The target was a bacterial MoaD family protein, a relative of the small ubiquitin-like sulfur carriers. Its binding site ran across a partly hydrophobic β-sheet, from an acidic loop and short helix to the C-terminal tail.

Target sequence: MSIKVRIPHTLRRLTGEQEVIELNAATVADAVDAMHARYNGIRERIMDKTGHIRGSVLVFVNEEDIRFLQNESTPLKDGDEISIVPAYAGG

Starting nanobody: EVQLVESGGGLVQAGGSLRLSCAASGSISSNYTMGWYRQAPGKQRVVVASISSSGSIRYSNSVKGRFTISRDNAKNTVYLQMNSLKPEDTAVYYCWLAQIGKGAYWGQGTQVTVSS

Folding the sequences together gives this model.
Amino acid sequence: MSIKVRIPHTLRRLTGEQEVIELNAATVADAVDAMHARYNGIRERIMDKTGHIRGSVLVFVNEEDIRFLQNESTPLKDGDEISIVPAYAGG
Amino acid sequence: EVQLVESGGGLVQAGGSLRLSCAASGSISSNYTMGWYRQAPGKQRVVVASISSSGSIRYSNSVKGRFTISRDNAKNTVYLQMNSLKPEDTAVYYCWLAQIGKGAYWGQGTQVTVSS
């Protein structure tokens, strides 16, 4: 599946300052694997050691939080956009 | 910076209702999604409901049909109407706001306790 990943400002140094990258992936987990193969260190910023999305990060497919879908196993289709959204503790 | 303030929590008997509110303030763009997570004692924080700026609504299966999320864009406020409450709904309820391409924020939470 040809998909786009929107990279937050805090991670763009890992992707050569690219805001949006294109890659092929069948699931969200596959997309993270593809990003890690291309950009050293990016997985650790998105996932914990157990392979789950970090509590400090939200992930959307299009406008839907994957936690309402199938989490890391959420399937992707051509033209989908994944957004990596860092989360900040509220007051 | 975005600040979120939850309100409306409390103690209620099973079968009762509560309405939660969450007001957002600060540097908020016109395109954001708001929603609710909850965390029961000793458990992970899980999703409850979300509503996007375009009006797209999602519910977790455990609350579908009983809870209703709505928003007032003029006030940057989201509401969660909780009906037919069960002891299993006991948790701290956290409001969240996500701005695609920017970031997401959580509030401090409001306690909901449902007694049998």

Numbering is sequential along each chain, not an antibody scheme. All structures here were modeled, so every effect on binding is a prediction rather than a measurement.

At the start, the binder's CDR3 covered target L58 and F60 and hydrogen-bonded to the tail's backbone, while CDR2 and the framework met target E64, D65, R67 and F68. Each round mutated the working design, the best so far.

## Round 1: G103E

Binder G103, in CDR3, grazed target V85, P86 and Y88. In the model, G103E seemed not to matter for binding and was left out. The glutamate lay against target Y88, apparently adding too little to count.

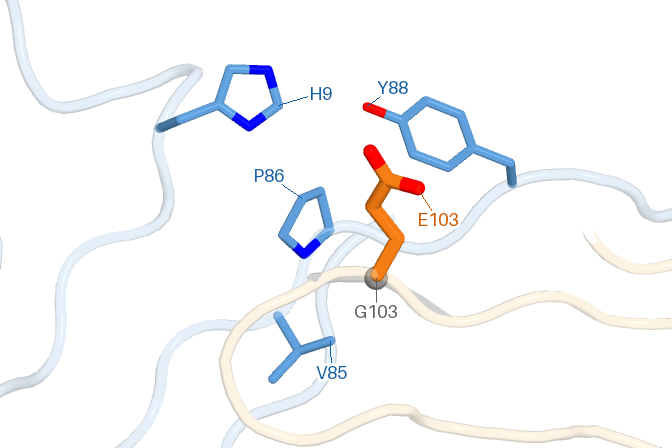
G103E near target H9, V85, P86 and Y88, with the old side chain gray, the new one orange and target residues blue. These views use one predicted model apiece and draw its polar contacts as dashes; a bond that most other predictions lack is treated as absent in the text.

## Round 2: G101D

Binder G101, also in CDR3, only brushed target R6. Predicted binding with G101D held, and the glycine stayed. The aspartate found no steady partner despite the nearby arginine, and binder I100 lost contact with target F60.

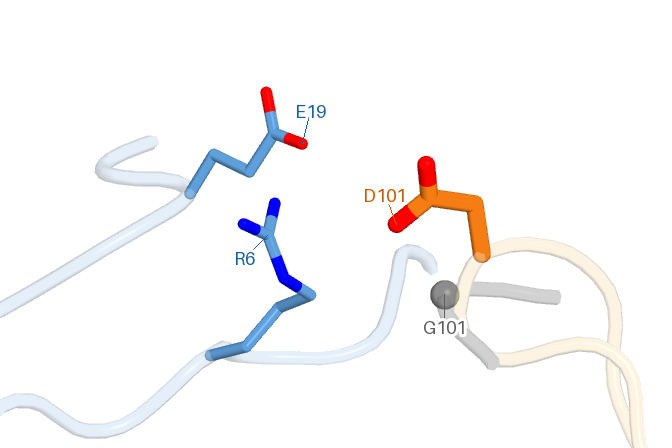
G101D beside target R6 and E19.

## Round 3: A98L

Binder A98, in CDR3, rested on target F60. With A98L, predicted binding weakened, so it was dropped. The complex could not be modeled reliably; leucine may have been too large for the space above the sheet.

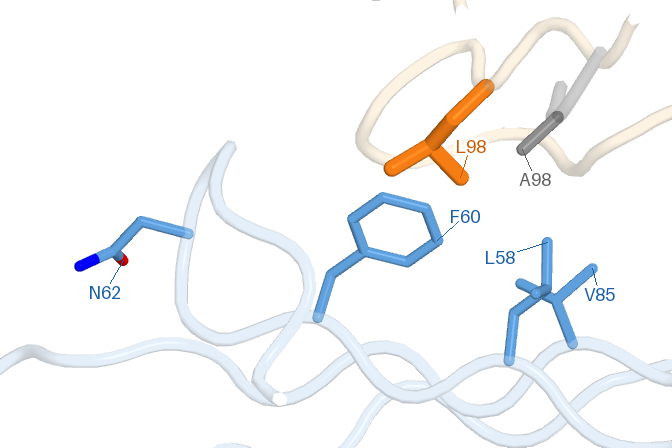
A98L with target L58, F60, N62 and V85.

## Round 4: T33I

Binder T33, in CDR1, had no lasting target contact. T33I improved predicted binding over the working design and was carried forward. Isoleucine reached target F60 and E63, probably extending the hydrophobic cover over the aromatic ring. Binder G101 also gained a backbone hydrogen bond to target H9, while binder W106 lost one to target G90.

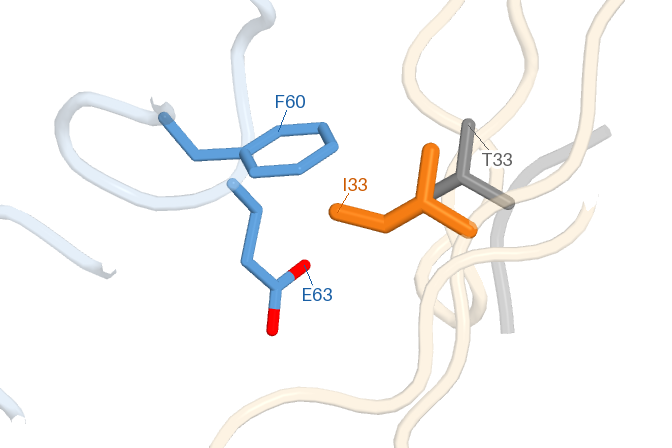
T33I beside target F60 and E63.

## Round 5: N31S+A104S

Binder N31, in CDR1, skimmed target E63; A104, in CDR3, touched target L58 and made backbone hydrogen bonds with P86 and Y88. The predicted effect on affinity was strongly detrimental, and both were discarded. S31 hydrogen-bonded to target E63. S104 kept the backbone bonds and added a bond to target P86, but lost L58. A hydroxyl may have suited that nonpolar spot poorly, though neither mutation was tested alone.

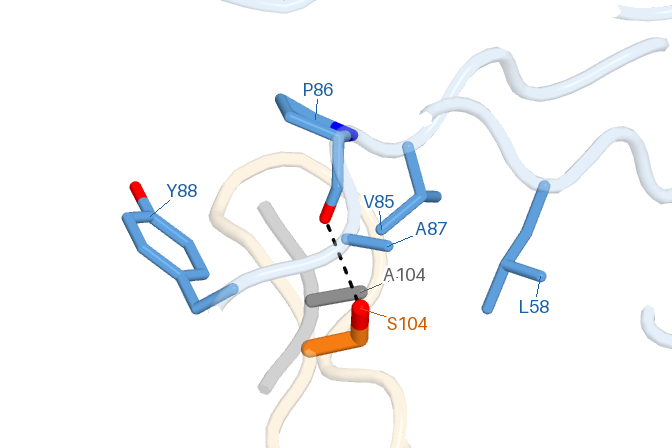
A104S with target L58, V85, P86, A87 and Y88.

## Round 6: G101V

Binder G101 now shared a backbone hydrogen bond with target H9. G101V reduced modeled target engagement and was not kept. Valine lost that bond and merely grazed target R6, perhaps because its branched side chain disfavored the loop's shape.

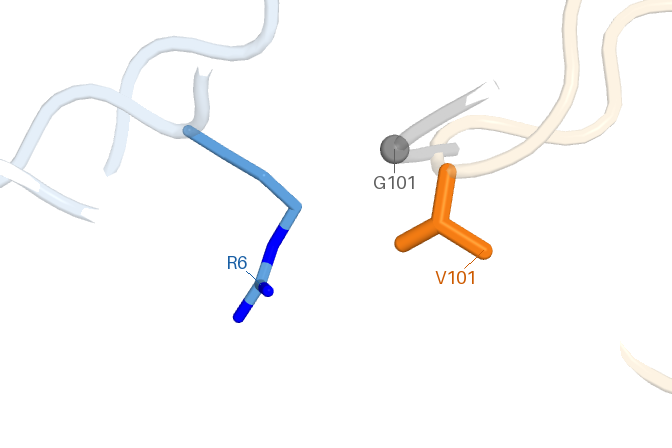
G101V beside target R6.

## Round 7: S50R

Binder S50, in CDR2, sat against target F68. S50R seemed to hurt predicted binding badly and was rejected. No dependable arrangement emerged. Although acidic target residues lay nearby, arginine probably lacked room beside the ring.

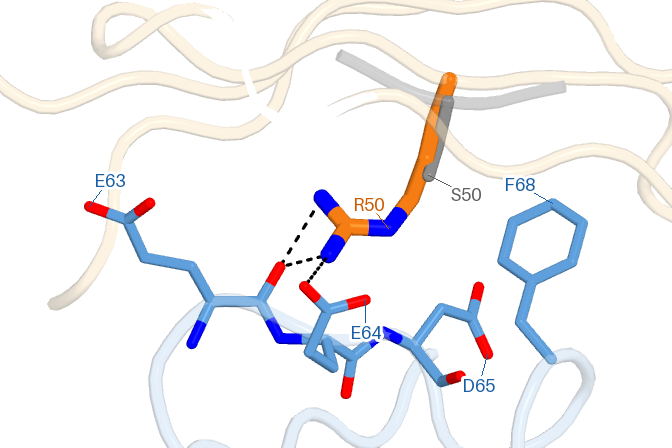
S50R with target E63, E64, D65 and F68.

## Round 8: N31I

Binder N31 still lay at the fringe of target E63. Computed binding with N31I held, so the asparagine remained. Isoleucine made equally faint contact, suggesting a peripheral position.

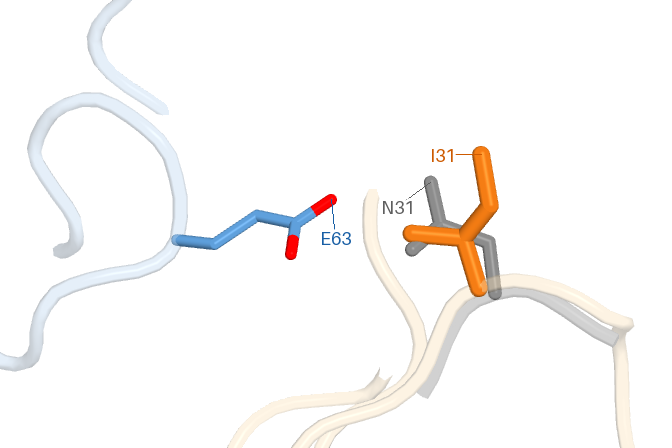
N31I beside target E63.

## Round 9: K102L

Binder K102, in CDR3, lightly touched target P8, V85, P86 and Y88. With K102L, predicted binding held steady, and lysine was retained. Leucine only brushed target P8, H9 and P86, so the charge appeared dispensable.

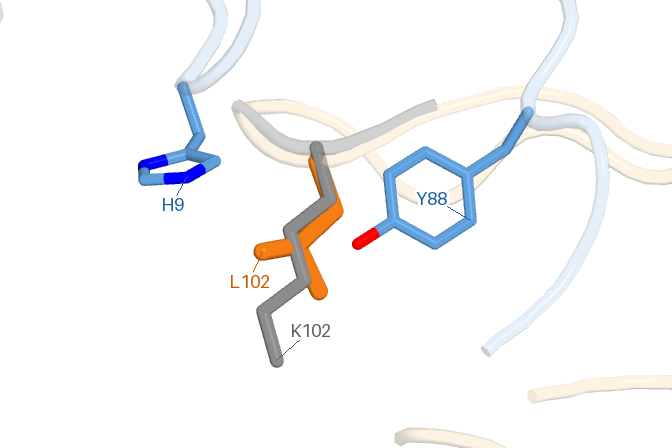
K102L near target H9 and Y88.

## Round 10: S56L+K102F

Binder S56, in CDR2, now just grazed target E64, and K102 had the same light contacts. S56L+K102F improved predicted binding, and both joined the working design. L56 lay along target E63 and E64, plausibly covering their aliphatic stems, while F102 remained loosely engaged. Binder Y37 gained contact with target L58, and binder R58 settled against target E64. The contacts pointed toward the leucine, but the pair was not separated.

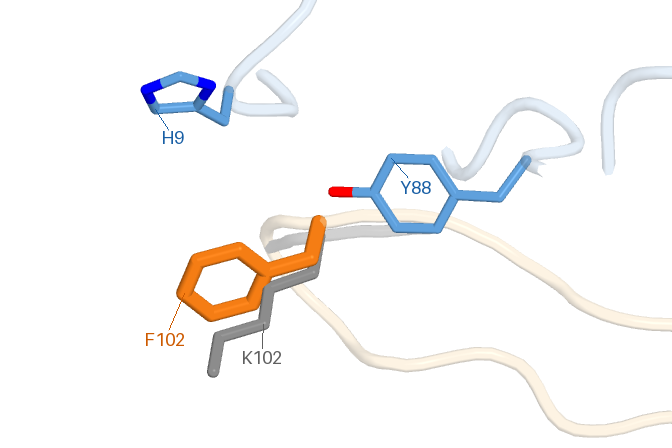
K102F near target H9 and Y88.

## Round 11: G103E

Binder G103 still skimmed target V85, P86 and Y88. The predicted effect of G103E on affinity was beneficial this time, and it was adopted. The glutamate contacted target T10 and A87 as well as Y88. Binder E1 also reached target Y88, while binder Y37 lost target L58 and D65. The mutations adopted since round 1 may have positioned CDR3 so that a long side chain could fill this space.

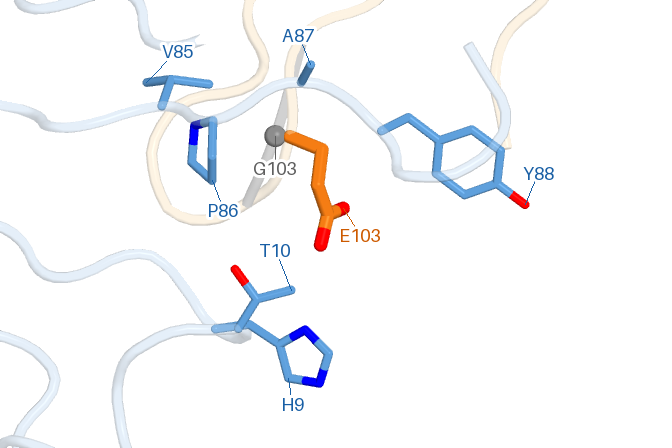
G103E with target H9, T10, V85, P86, A87 and Y88.

## Round 12: G101D

The backbone of binder G101 now hydrogen-bonded to both target H9 and R12. G101D sharply reduced modeled engagement, so glycine stayed. Aspartate formed a salt bridge with target R6 but gave up both bonds, and contacts shifted elsewhere. Those bonds had been absent in round 2, which may explain why the same mutation cost nothing then.

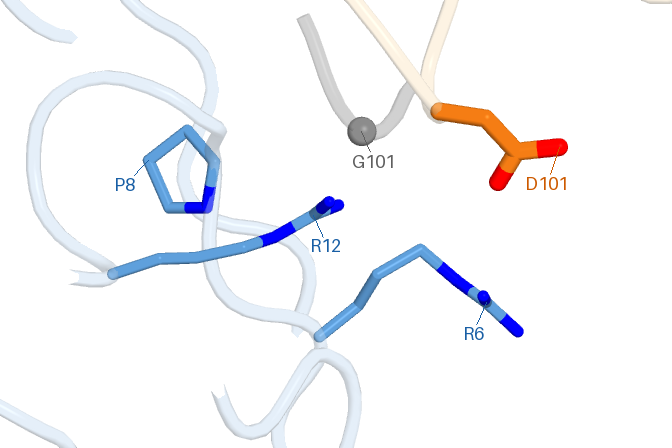
G101D with target R6, P8 and R12.

## Round 13: L56F+A98S

Binder L56 lay against target E63, and A98 against target F60 and V85. The pair seemed to hurt predicted binding severely and was dropped. The binder could not be placed with confidence. Extra bulk at 56 or a hydroxyl over the hydrophobic sheet could have been responsible.

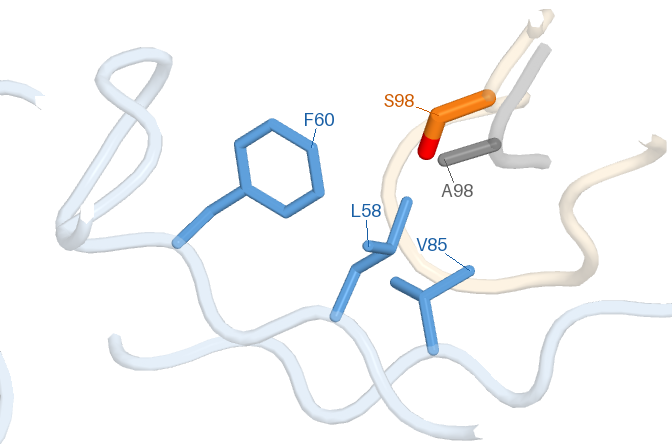
A98S with target L58, F60 and V85.

## Round 14: S52A+G101S

Binder S52, in CDR2, touched and hydrogen-bonded to target E63, while G101 held target H9 and R12. Predicted binding with S52A+G101S held, and neither was adopted. A52 kept the contact without the hydrogen bond. S101 lost target R12 and bonded to E19, but unlike valine or aspartate it preserved the H9 bond, possibly why it was tolerated.

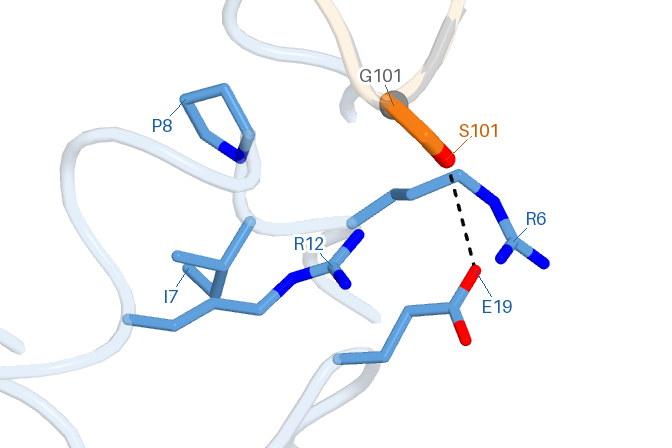
G101S with target R6, I7, P8, R12 and E19.

## Round 15: S54K+Q99H

Binder S54, in CDR2, hydrogen-bonded to target E63, and Q99, in CDR3, brushed target V85. With S54K+Q99H, predicted binding weakened greatly, and both were rejected. K54 made a salt bridge to target E63, and H99 remained marginal. Contacts shifted elsewhere, including the loss of binder A98 from target V85, but did not clearly explain so large a drop.

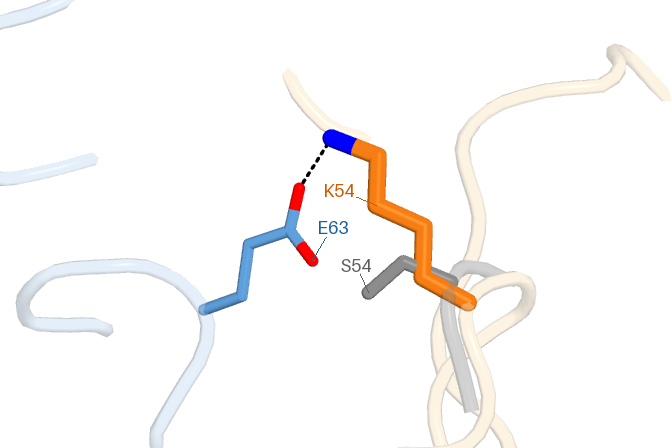
S54K beside target E63.

## Round 16: Y59M

Binder Y59, in CDR2, made glancing contact with target F68. Y59M left predicted binding steady versus the working design and was not taken up. Methionine was similarly remote, suggesting this side chain contributed little.

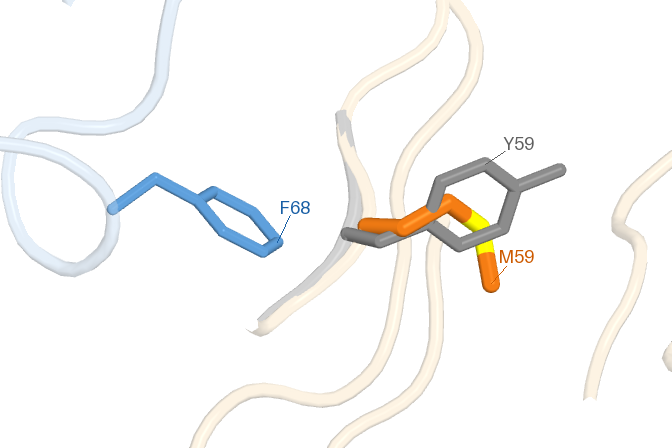
Y59M near target F68.

## Round 17: S54D+Y105R

Binder S54 still bonded to target E63, and Y105, in CDR3, leaned on target Y88. The expected effect on affinity was strongly detrimental, so neither was kept. Modeling gave no trustworthy complex. Aspartate may have repelled target E63, or arginine may have disrupted the aromatic contact.

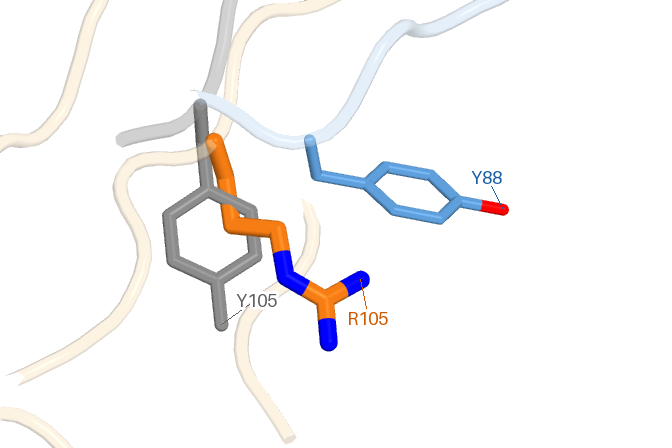
Y105R beside target Y88.

## Round 18: F102A

Binder F102 by now rested against target H9. Modeled engagement with F102A was comparable to the working design, which stayed unchanged. Alanine only grazed target P8, H9, V85 and P86. The ring thus appeared unnecessary, hinting that S56L had supplied the gain in round 10.

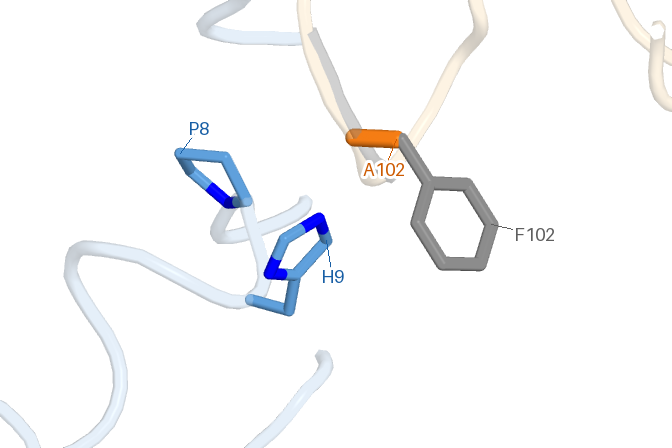
F102A near target P8 and H9.

## The final design

The best design came from round 11 and carried T33I+S56L+K102F+G103E. It was predicted to bind far better than the start, with a confidently modeled interface.

Final sequence: EVQLVESGGGLVQAGGSLRLSCAASGSISSNYIMGWYRQAPGKQRVVVASISSSGLIRYSNSVKGRFTISRDNAKNTVYLQMNSLKPEDTAVYYCWLAQIGFEAYWGQGTQVTVSS

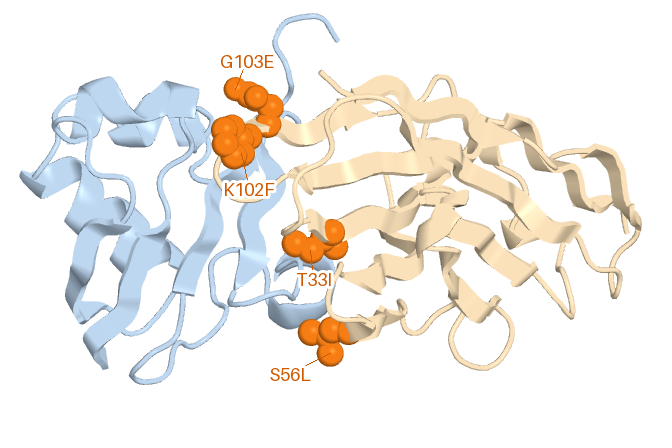
The final complex, with the target pale blue, the binder pale orange and side chains that differ from the start as orange spheres.

## What the target wants

The predictions favored nonpolar cover over target L58, F60 and V85, supplied by binder I33, W96, A98, A104 and W106. Along the tail, they favored backbone pairing from binder A104 to target P86 and Y88, with E103 and Y105 against Y88. Glycine at binder 101 suited the backbone bonds to target H9 and R12.

Around target E63 and E64, the favored design offered serines at binder 52 and 54, leucine at 56 and a salt bridge from R58. Binder V47, S50 and R58 covered target F68. Binder positions 31, 59 and 102 tolerated the single mutations tried.

The predictions argued against bulk at binder 50 and 98, and against valine or aspartate at 101 once its backbone was engaged. Serine at 98 or 104, phenylalanine at 56, charge at 54 and arginine at 105 were suspect, though tested only in pairs. New salt bridges to target R6 or E63 did not bring better predicted binding; the gains came with added side-chain packing.